Interviewer: The target is the KTSC domain-containing protein from Luteibacter pinisoli: MMRERVDSSVMAAIGYDPDAQVMEVEFVSGAVYRYAPVSGALYARFRTASSLGQFFDAYIRDVVPFTRLV

The starting nanobody, numbered sequentially, is: QVQLQESGGGLVQAGGSLRLSCAASGRTSGLSQMGWYRQAPGKERELVATIASGGNTNYADSVRGRFTIARDNAKNTVYLQMNSLNPEDTAVYYCNAQVRNRYDYDYYEYWGQGTQVTVSS

Folding the sequences together gives this model.
């Protein structure tokens, strides 16, 4: 999956596959996590949030099932 | 350090059911996602099901509709109800737990010892 660089103090890049409903997040630490299922609506809210870190903490972290890739 | 204690494996005839349990103990502050993986002989370990602390679930396609993951947060215990078992479900089933690292968005990962599930025809 291709990830796009983002402007965040905690996240380096984010990728999304709408057909699989899978999101990948690369953190500035170098860790990469896969989150599923992530709806298109949830993803759109995330990418338009004023703070990616705050949205992630509120709606994704420990809410959406995940697997560590790296 | 977290310890995971699995139970409920065994031998069952095709079409039967089993319920696996896994209790987490030790330093469980920050316990987040729990889940089940399995590994059949000669195959790579694969995800079966995961459940977030808030209850959202994810299943492998091969088990969807037949297996149900649930958790009791008060007991730090995860369950896997396995129905309509077939010989292809034969594997060692491993409990997995993710515990928050307080310094970043990473997790400490813990595995159980595994419990054998054998489905005979």
């Amino acid at each position: 999956m291709m990830r796009e660089r983002v402007d965040s103090s905690v996240m380096a890049a984010i990728g999304y596959d709408p057909d699989a409903q899978v999101m990948e997040v690369e953190f500035v630490s170098g860790a990469v996590y896969r989150y599923a299922p992530v709806s298109g609506a949830l993803y759109a809210r995330f990418r338009t949030a004023s703070s990616l870190g705050q949205f992630f903490d509120a709606y994704i972290r420990d809410v959406v099932p995940f697997t560590r890739l790296v | 350090q977290v310890q995971l204690q699995e139970s409920g494996g065994g031998l069952v005839q095709a079409g039967g059911s089993l319920r696996l349990s896994c209790a987490a103990s030790g330093r469980t502050s920050g316990l987040s996602q729990m889940g089940w993986y399995r590994q059949a002989p000669g195959k790579e370990r694969e995800l079966v099901a995961t459940i977030a602390s808030g209850g959202n679930t994810n299943y492998a396609d091969s088990v969807r509709g037949r297996f149900t993951i649930a958790r009791d947060n008060a007991k730090n215990t995860v369950y896997l109800q396995m129905n309509s078992l077939n010989p292809e479900d034969t594997a060692v089933y491993y409990c997995n737990a993710q515990v928050r690292n307080r310094y970043d968005y990473d997790y400490y990962e813990y595995w159980g010892q595994g419990t054998q599930v054998t489905v005979s025809s």

Designer: All structures and outcomes here are computed predictions, with no experiment behind them.

Interviewer: Does the binder's Y105G mutant gain or lose affinity against the starting template?

Designer: It loses predicted affinity. Y105, in CDR3, rests on a largely hydrophobic target patch of V10, F27, F56, D57 and R61, and hydrogen-bonds to D57. Glycine offers only a backbone bond to R61, and binder D106 loses its salt bridge to target R68.

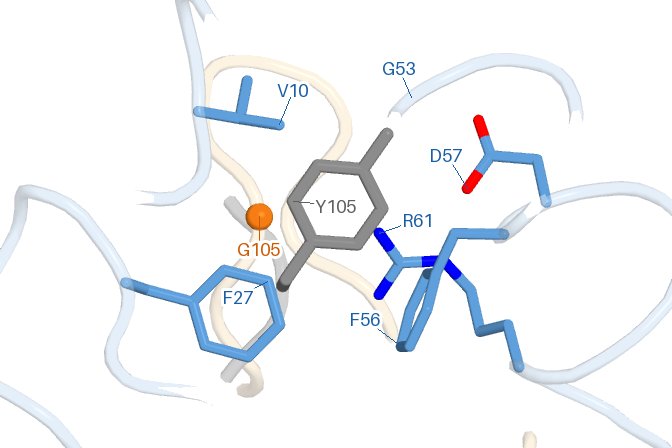
Y105G beside target V10, F27, F56 and D57, with the old side chain gray, the new residue orange and the target blue. Dashes in these pictures mark polar contacts in a single prediction; the text goes by what most predictions agree on, which may be fewer bonds.

Interviewer: Would D104F next door compromise the binder's hold?

Designer: Yes, the predicted hold weakens. The backbone bond from 104 to target R61 goes, and phenylalanine only grazes target V10 and F27, perhaps because binder Y105 already occupies that patch.

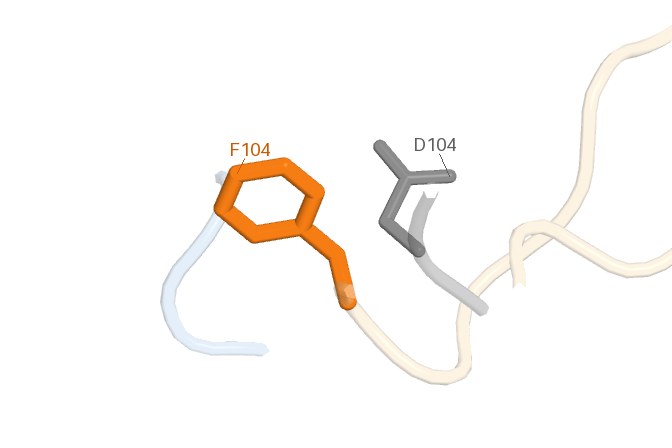
D104F, with no target residue near enough to draw.

Interviewer: True or false: T57V/Y105H favors binding.

Designer: False; it is predicted to disfavor binding, though no reliable pose emerges. Binder T57, in CDR2, has little contact to lose, while histidine is smaller and more polar than the patch-covering tyrosine. Neither substitution can be singled out.

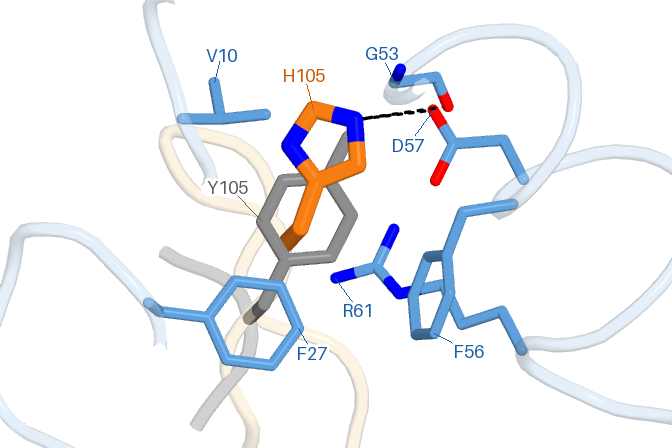
Y105H with target V10, F27, F56 and D57.

Interviewer: How does S53K/N58A in CDR2 affect affinity?

Designer: Predicted affinity increases, and this becomes the template. Binder 53 gives up a hydrogen bond to the backbone of target D62, which lysine merely brushes, while A58 still lies against target P65. A positive charge near D62 or a nonpolar neighbor for proline could help, but the contacts don't settle it.

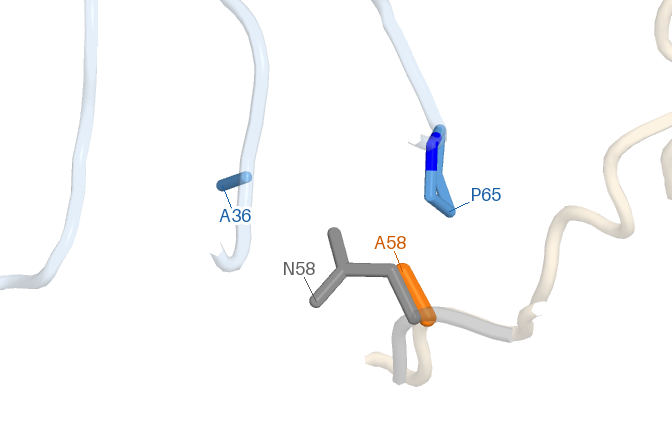
N58A with target A36 and P65.

Interviewer: Does Y105W gain or lose on this template?

Designer: It loses predicted affinity. Tryptophan covers the same target patch and adds G53, but lacks the hydrogen bond to D57. Binder Y107 also switches its bond from target D62 to the R61 backbone. The larger ring may fit less comfortably.

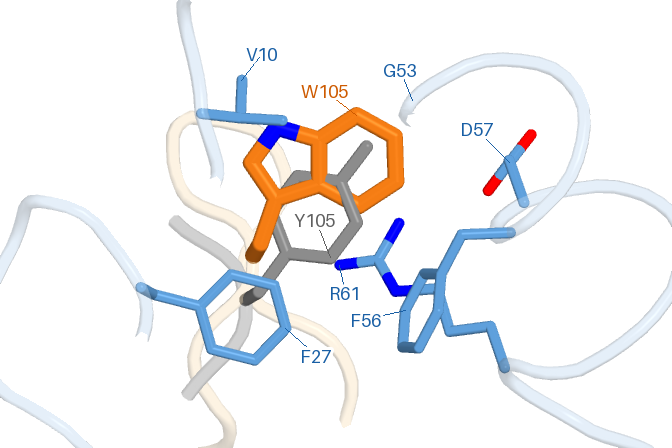
Y105W with target V10, F27, G53, F56 and D57.

Interviewer: Would Y107F loosen the hold?

Designer: Yes, in the prediction. The ring stays against target Y33 and F66, but without a hydroxyl it cannot hydrogen-bond to target D62. Binder Y105 and D106 also lose their links to target D57 and R68, so the hydroxyl may help position this loop.

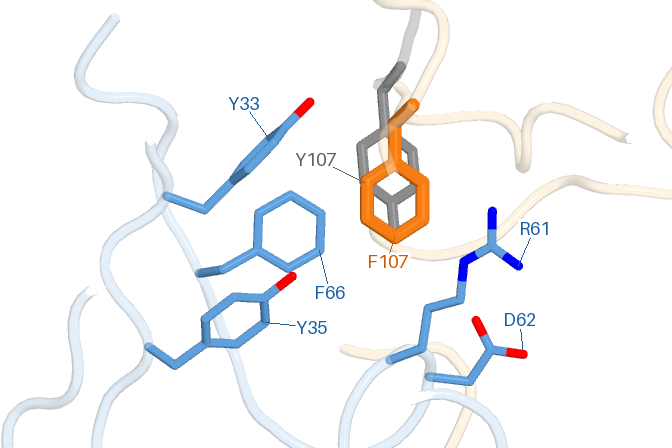
Y107F with target Y33, R61, D62 and F66.

Interviewer: True or false: Y105G favors binding on the S53K/N58A template.

Designer: True, as predicted, and it carries forward. The ring's contacts vanish again, but now binder K53 settles against target D62, and binder R100 moves its salt bridge from target D62 to D57. Glycine may let the loop rearrange, though the contacts don't fully explain the reversal. A substitution's effect can depend on its background.

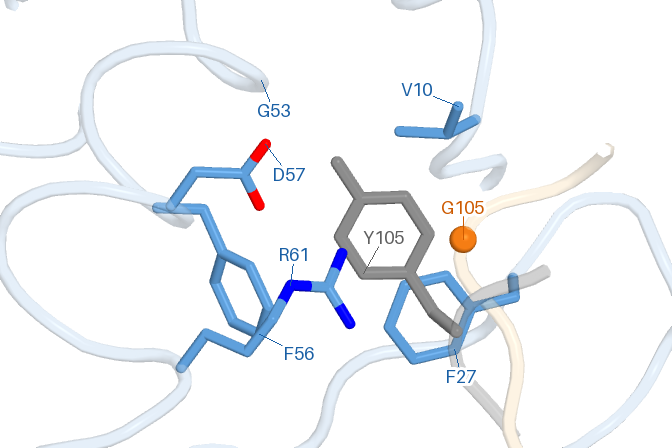
Y105G with target V10, F27, F56, D57 and R61.

Interviewer: What does D104F do to affinity with G105 in place?

Designer: Predicted affinity increases, making this the template. Aspartate hardly reaches the target, whereas phenylalanine lies against its V10, F27, G53, F56 and D57. Removing Y105 apparently frees that patch for a ring from the neighboring position. Binder R100 also returns to target D62.

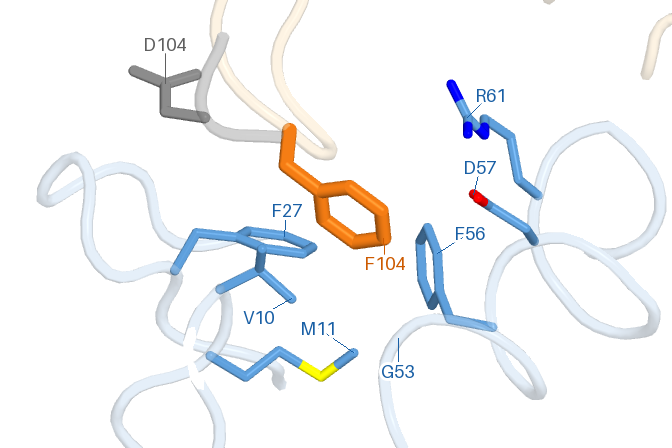
D104F with target V10, F27, G53, F56 and D57.

Interviewer: Is Q33I/G105L a gain or a loss?

Designer: A large predicted loss. In CDR1, isoleucine touches target P65 and F66 but cannot make glutamine's hydrogen bond to the F66 backbone. Leucine enters the patch that binder F104 uses, and binder K53 and G54 lose contacts with target D62. Either substitution could be responsible.

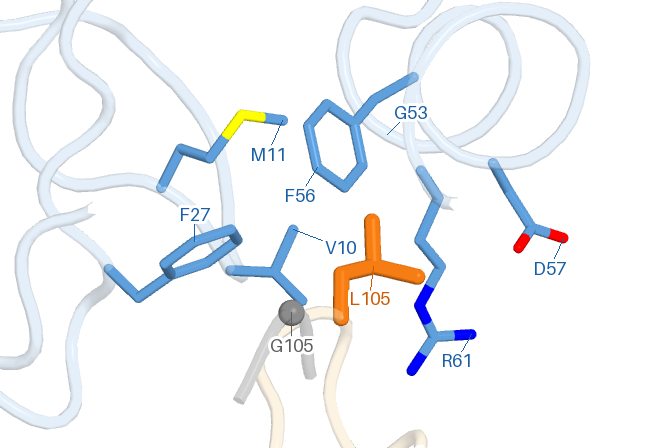
G105L with target V10, F27, F56 and R61.

Interviewer: Would Q33M alone compromise the hold?

Designer: Yes, the predicted hold is far weaker. Methionine also touches target P65 and F66 without bonding to the backbone, and binder F104 slips off target V10. Extra nonpolar contact seems a poor replacement for glutamine's amide.

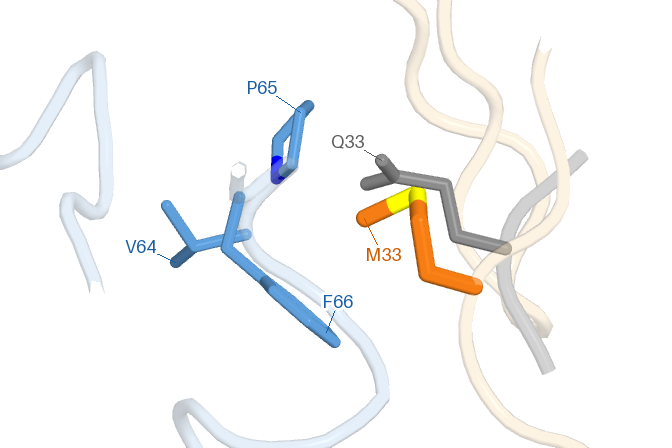
Q33M with target V64, P65 and F66.

Interviewer: True or false: S32T favors binding.

Designer: False; it strongly disfavors predicted binding. Threonine keeps serine's hydrogen bond to target D62 and adds contact with target F66, yet binder K53, F104 and D106 each lose a contact. The extra methyl may crowd this spot.

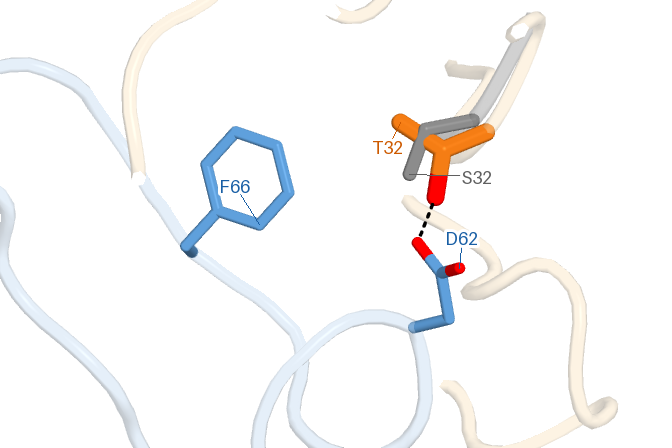
S32T with target D62 and F66.

Interviewer: What is the effect of F104V?

Designer: Predicted affinity falls sharply. Valine reaches target V10 and F56 but no longer F27, G53 or D57. Although hydrophobic, it is probably too short to span the patch.

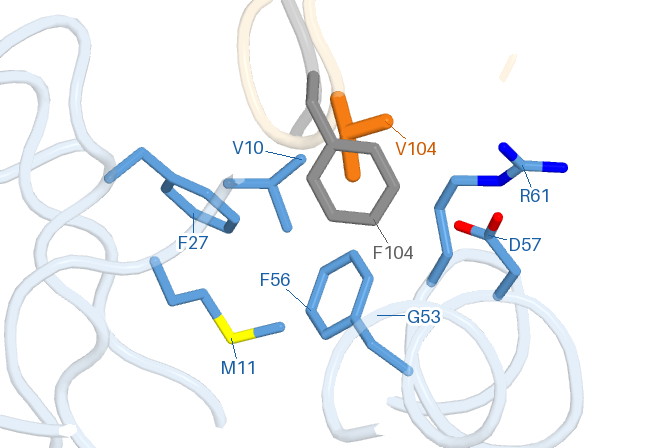
F104V with target V10, F27, G53, F56 and D57.

Interviewer: Does N56Y gain or lose?

Designer: It loses heavily in the prediction. Binder N56, in CDR2, hydrogen-bonds to the backbone of target V63 and touches P65. Tyrosine lies against both but drops the bond, suggesting that a short polar side chain suits this site.

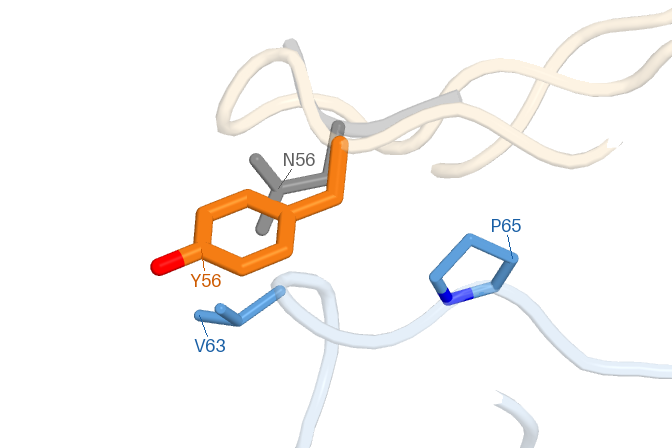
N56Y with target V63 and P65.

Interviewer: Would S32G weaken the hold?

Designer: Unlikely; the predicted hold stays about the same, and the template keeps serine. Target D62 loses both the serine hydrogen bond and its salt bridge with binder R100. Taken with threonine's result, smallness seems more important here than a hydroxyl.

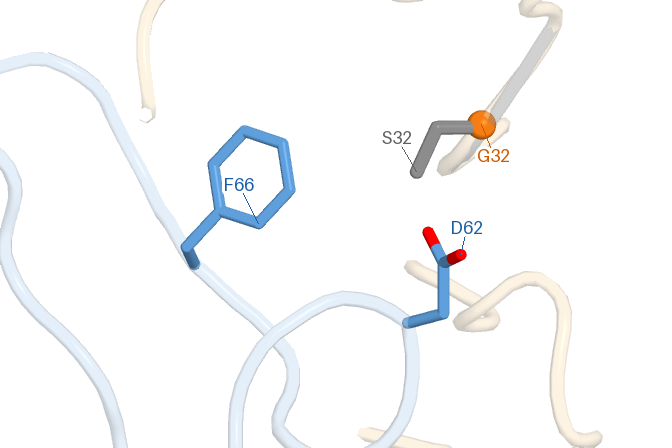
S32G with target D62 and F66.

Interviewer: True or false: N56R/G105R favors binding.

Designer: False; predicted binding is much worse. Binder R56 lacks the bond to the target V63 backbone. Binder R105 forms a salt bridge with target D57, but F104 comes away from target V10 and F27. Both changes could plausibly hurt, and their shares are unknown.

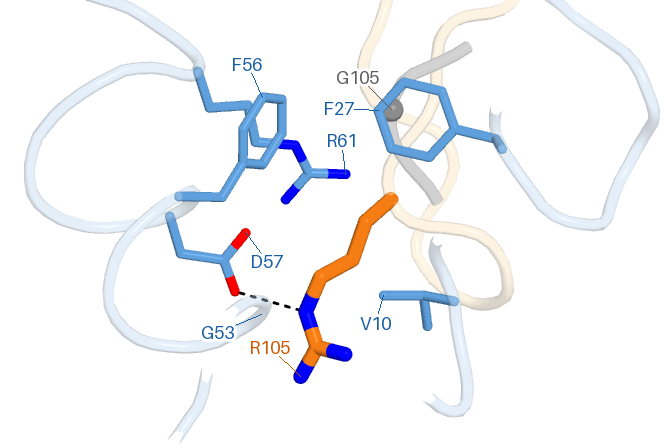
G105R with target V10, G53, D57 and R61.

Interviewer: How does Y103F affect affinity?

Designer: There is no discernible predicted effect, so the template stands. Either ring rests on target S29, and the hydroxyl appears to contribute little.

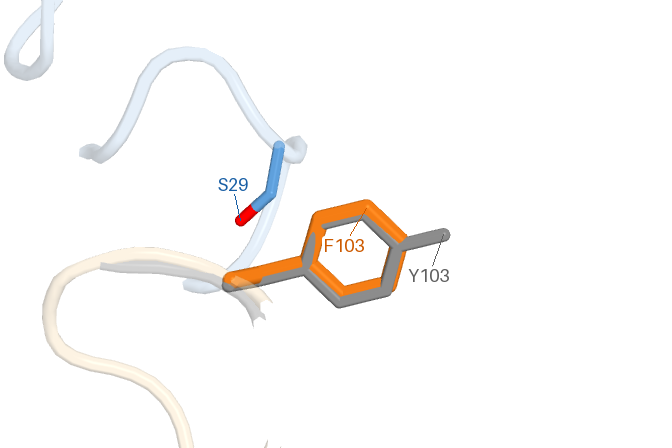
Y103F with target S29.

Interviewer: Does R100I gain or lose?

Designer: It loses a great deal of predicted affinity. Isoleucine still touches target R61 and removes the like charge beside it, but cannot form a salt bridge with target D62. The pose shifts, and binder F104 leaves target V10 and F27. Since S32G loses that bridge at little cost, arginine may also matter for holding CDR3 in place.

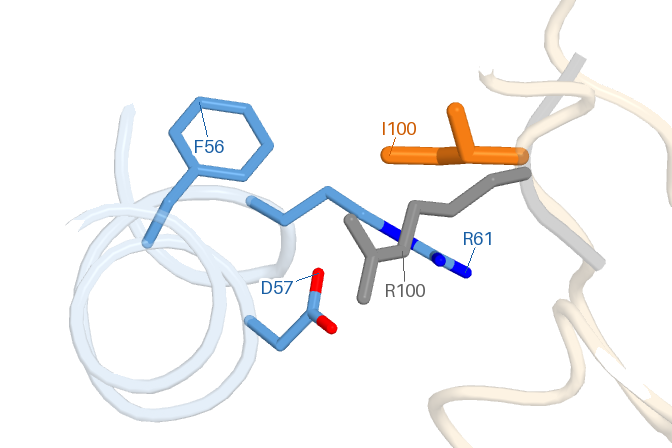
R100I with target F56, D57 and R61, the old binder overlaid on the new pose.

Interviewer: Which design is best overall?

Designer: The S53K/N58A/D104F/Y105G mutant, which has a confidently modelled interface and is predicted to bind far better than the start: QVQLQESGGGLVQAGGSLRLSCAASGRTSGLSQMGWYRQAPGKERELVATIAKGGNTAYADSVRGRFTIARDNAKNTVYLQMNSLNPEDTAVYYCNAQVRNRYFGDYYEYWGQGTQVTVSS

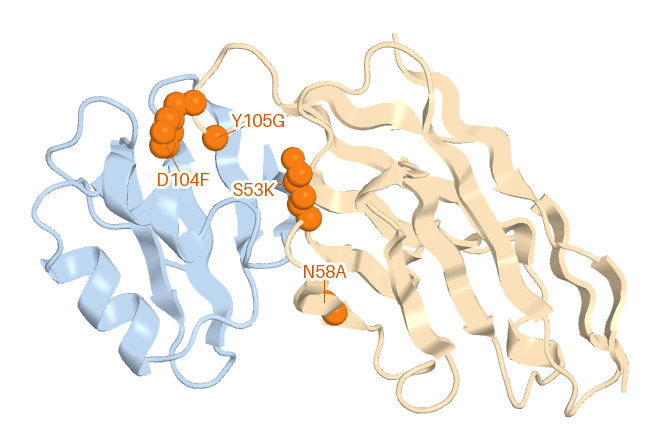
The final complex, target pale blue and binder pale orange, with side chains that differ from the start as orange spheres.

Interviewer: What does this target want from a binder?

Designer: The predictions favor one aromatic ring on the target patch around V10, F27 and F56, best supplied by binder F104 with glycine at 105, on a background of K53 and A58. They also favor polar side chains that bond to the target backbone: binder Q33 to F66, and binder N56 to V63.

Near target D62, they favor arginine at binder 100 and serine or glycine at 32. Binder Y107 lies against target Y33 and F66, and tyrosine beats phenylalanine on the template where they are compared. Binder 103 accepts either ring.

They disfavor shrinking F104, branching at 32, and trading the polar side chains at 33, 56 or 100 for hydrophobic bulk. A large residue at 105 beside F104 also looks risky, although that evidence comes from mutants with other changes.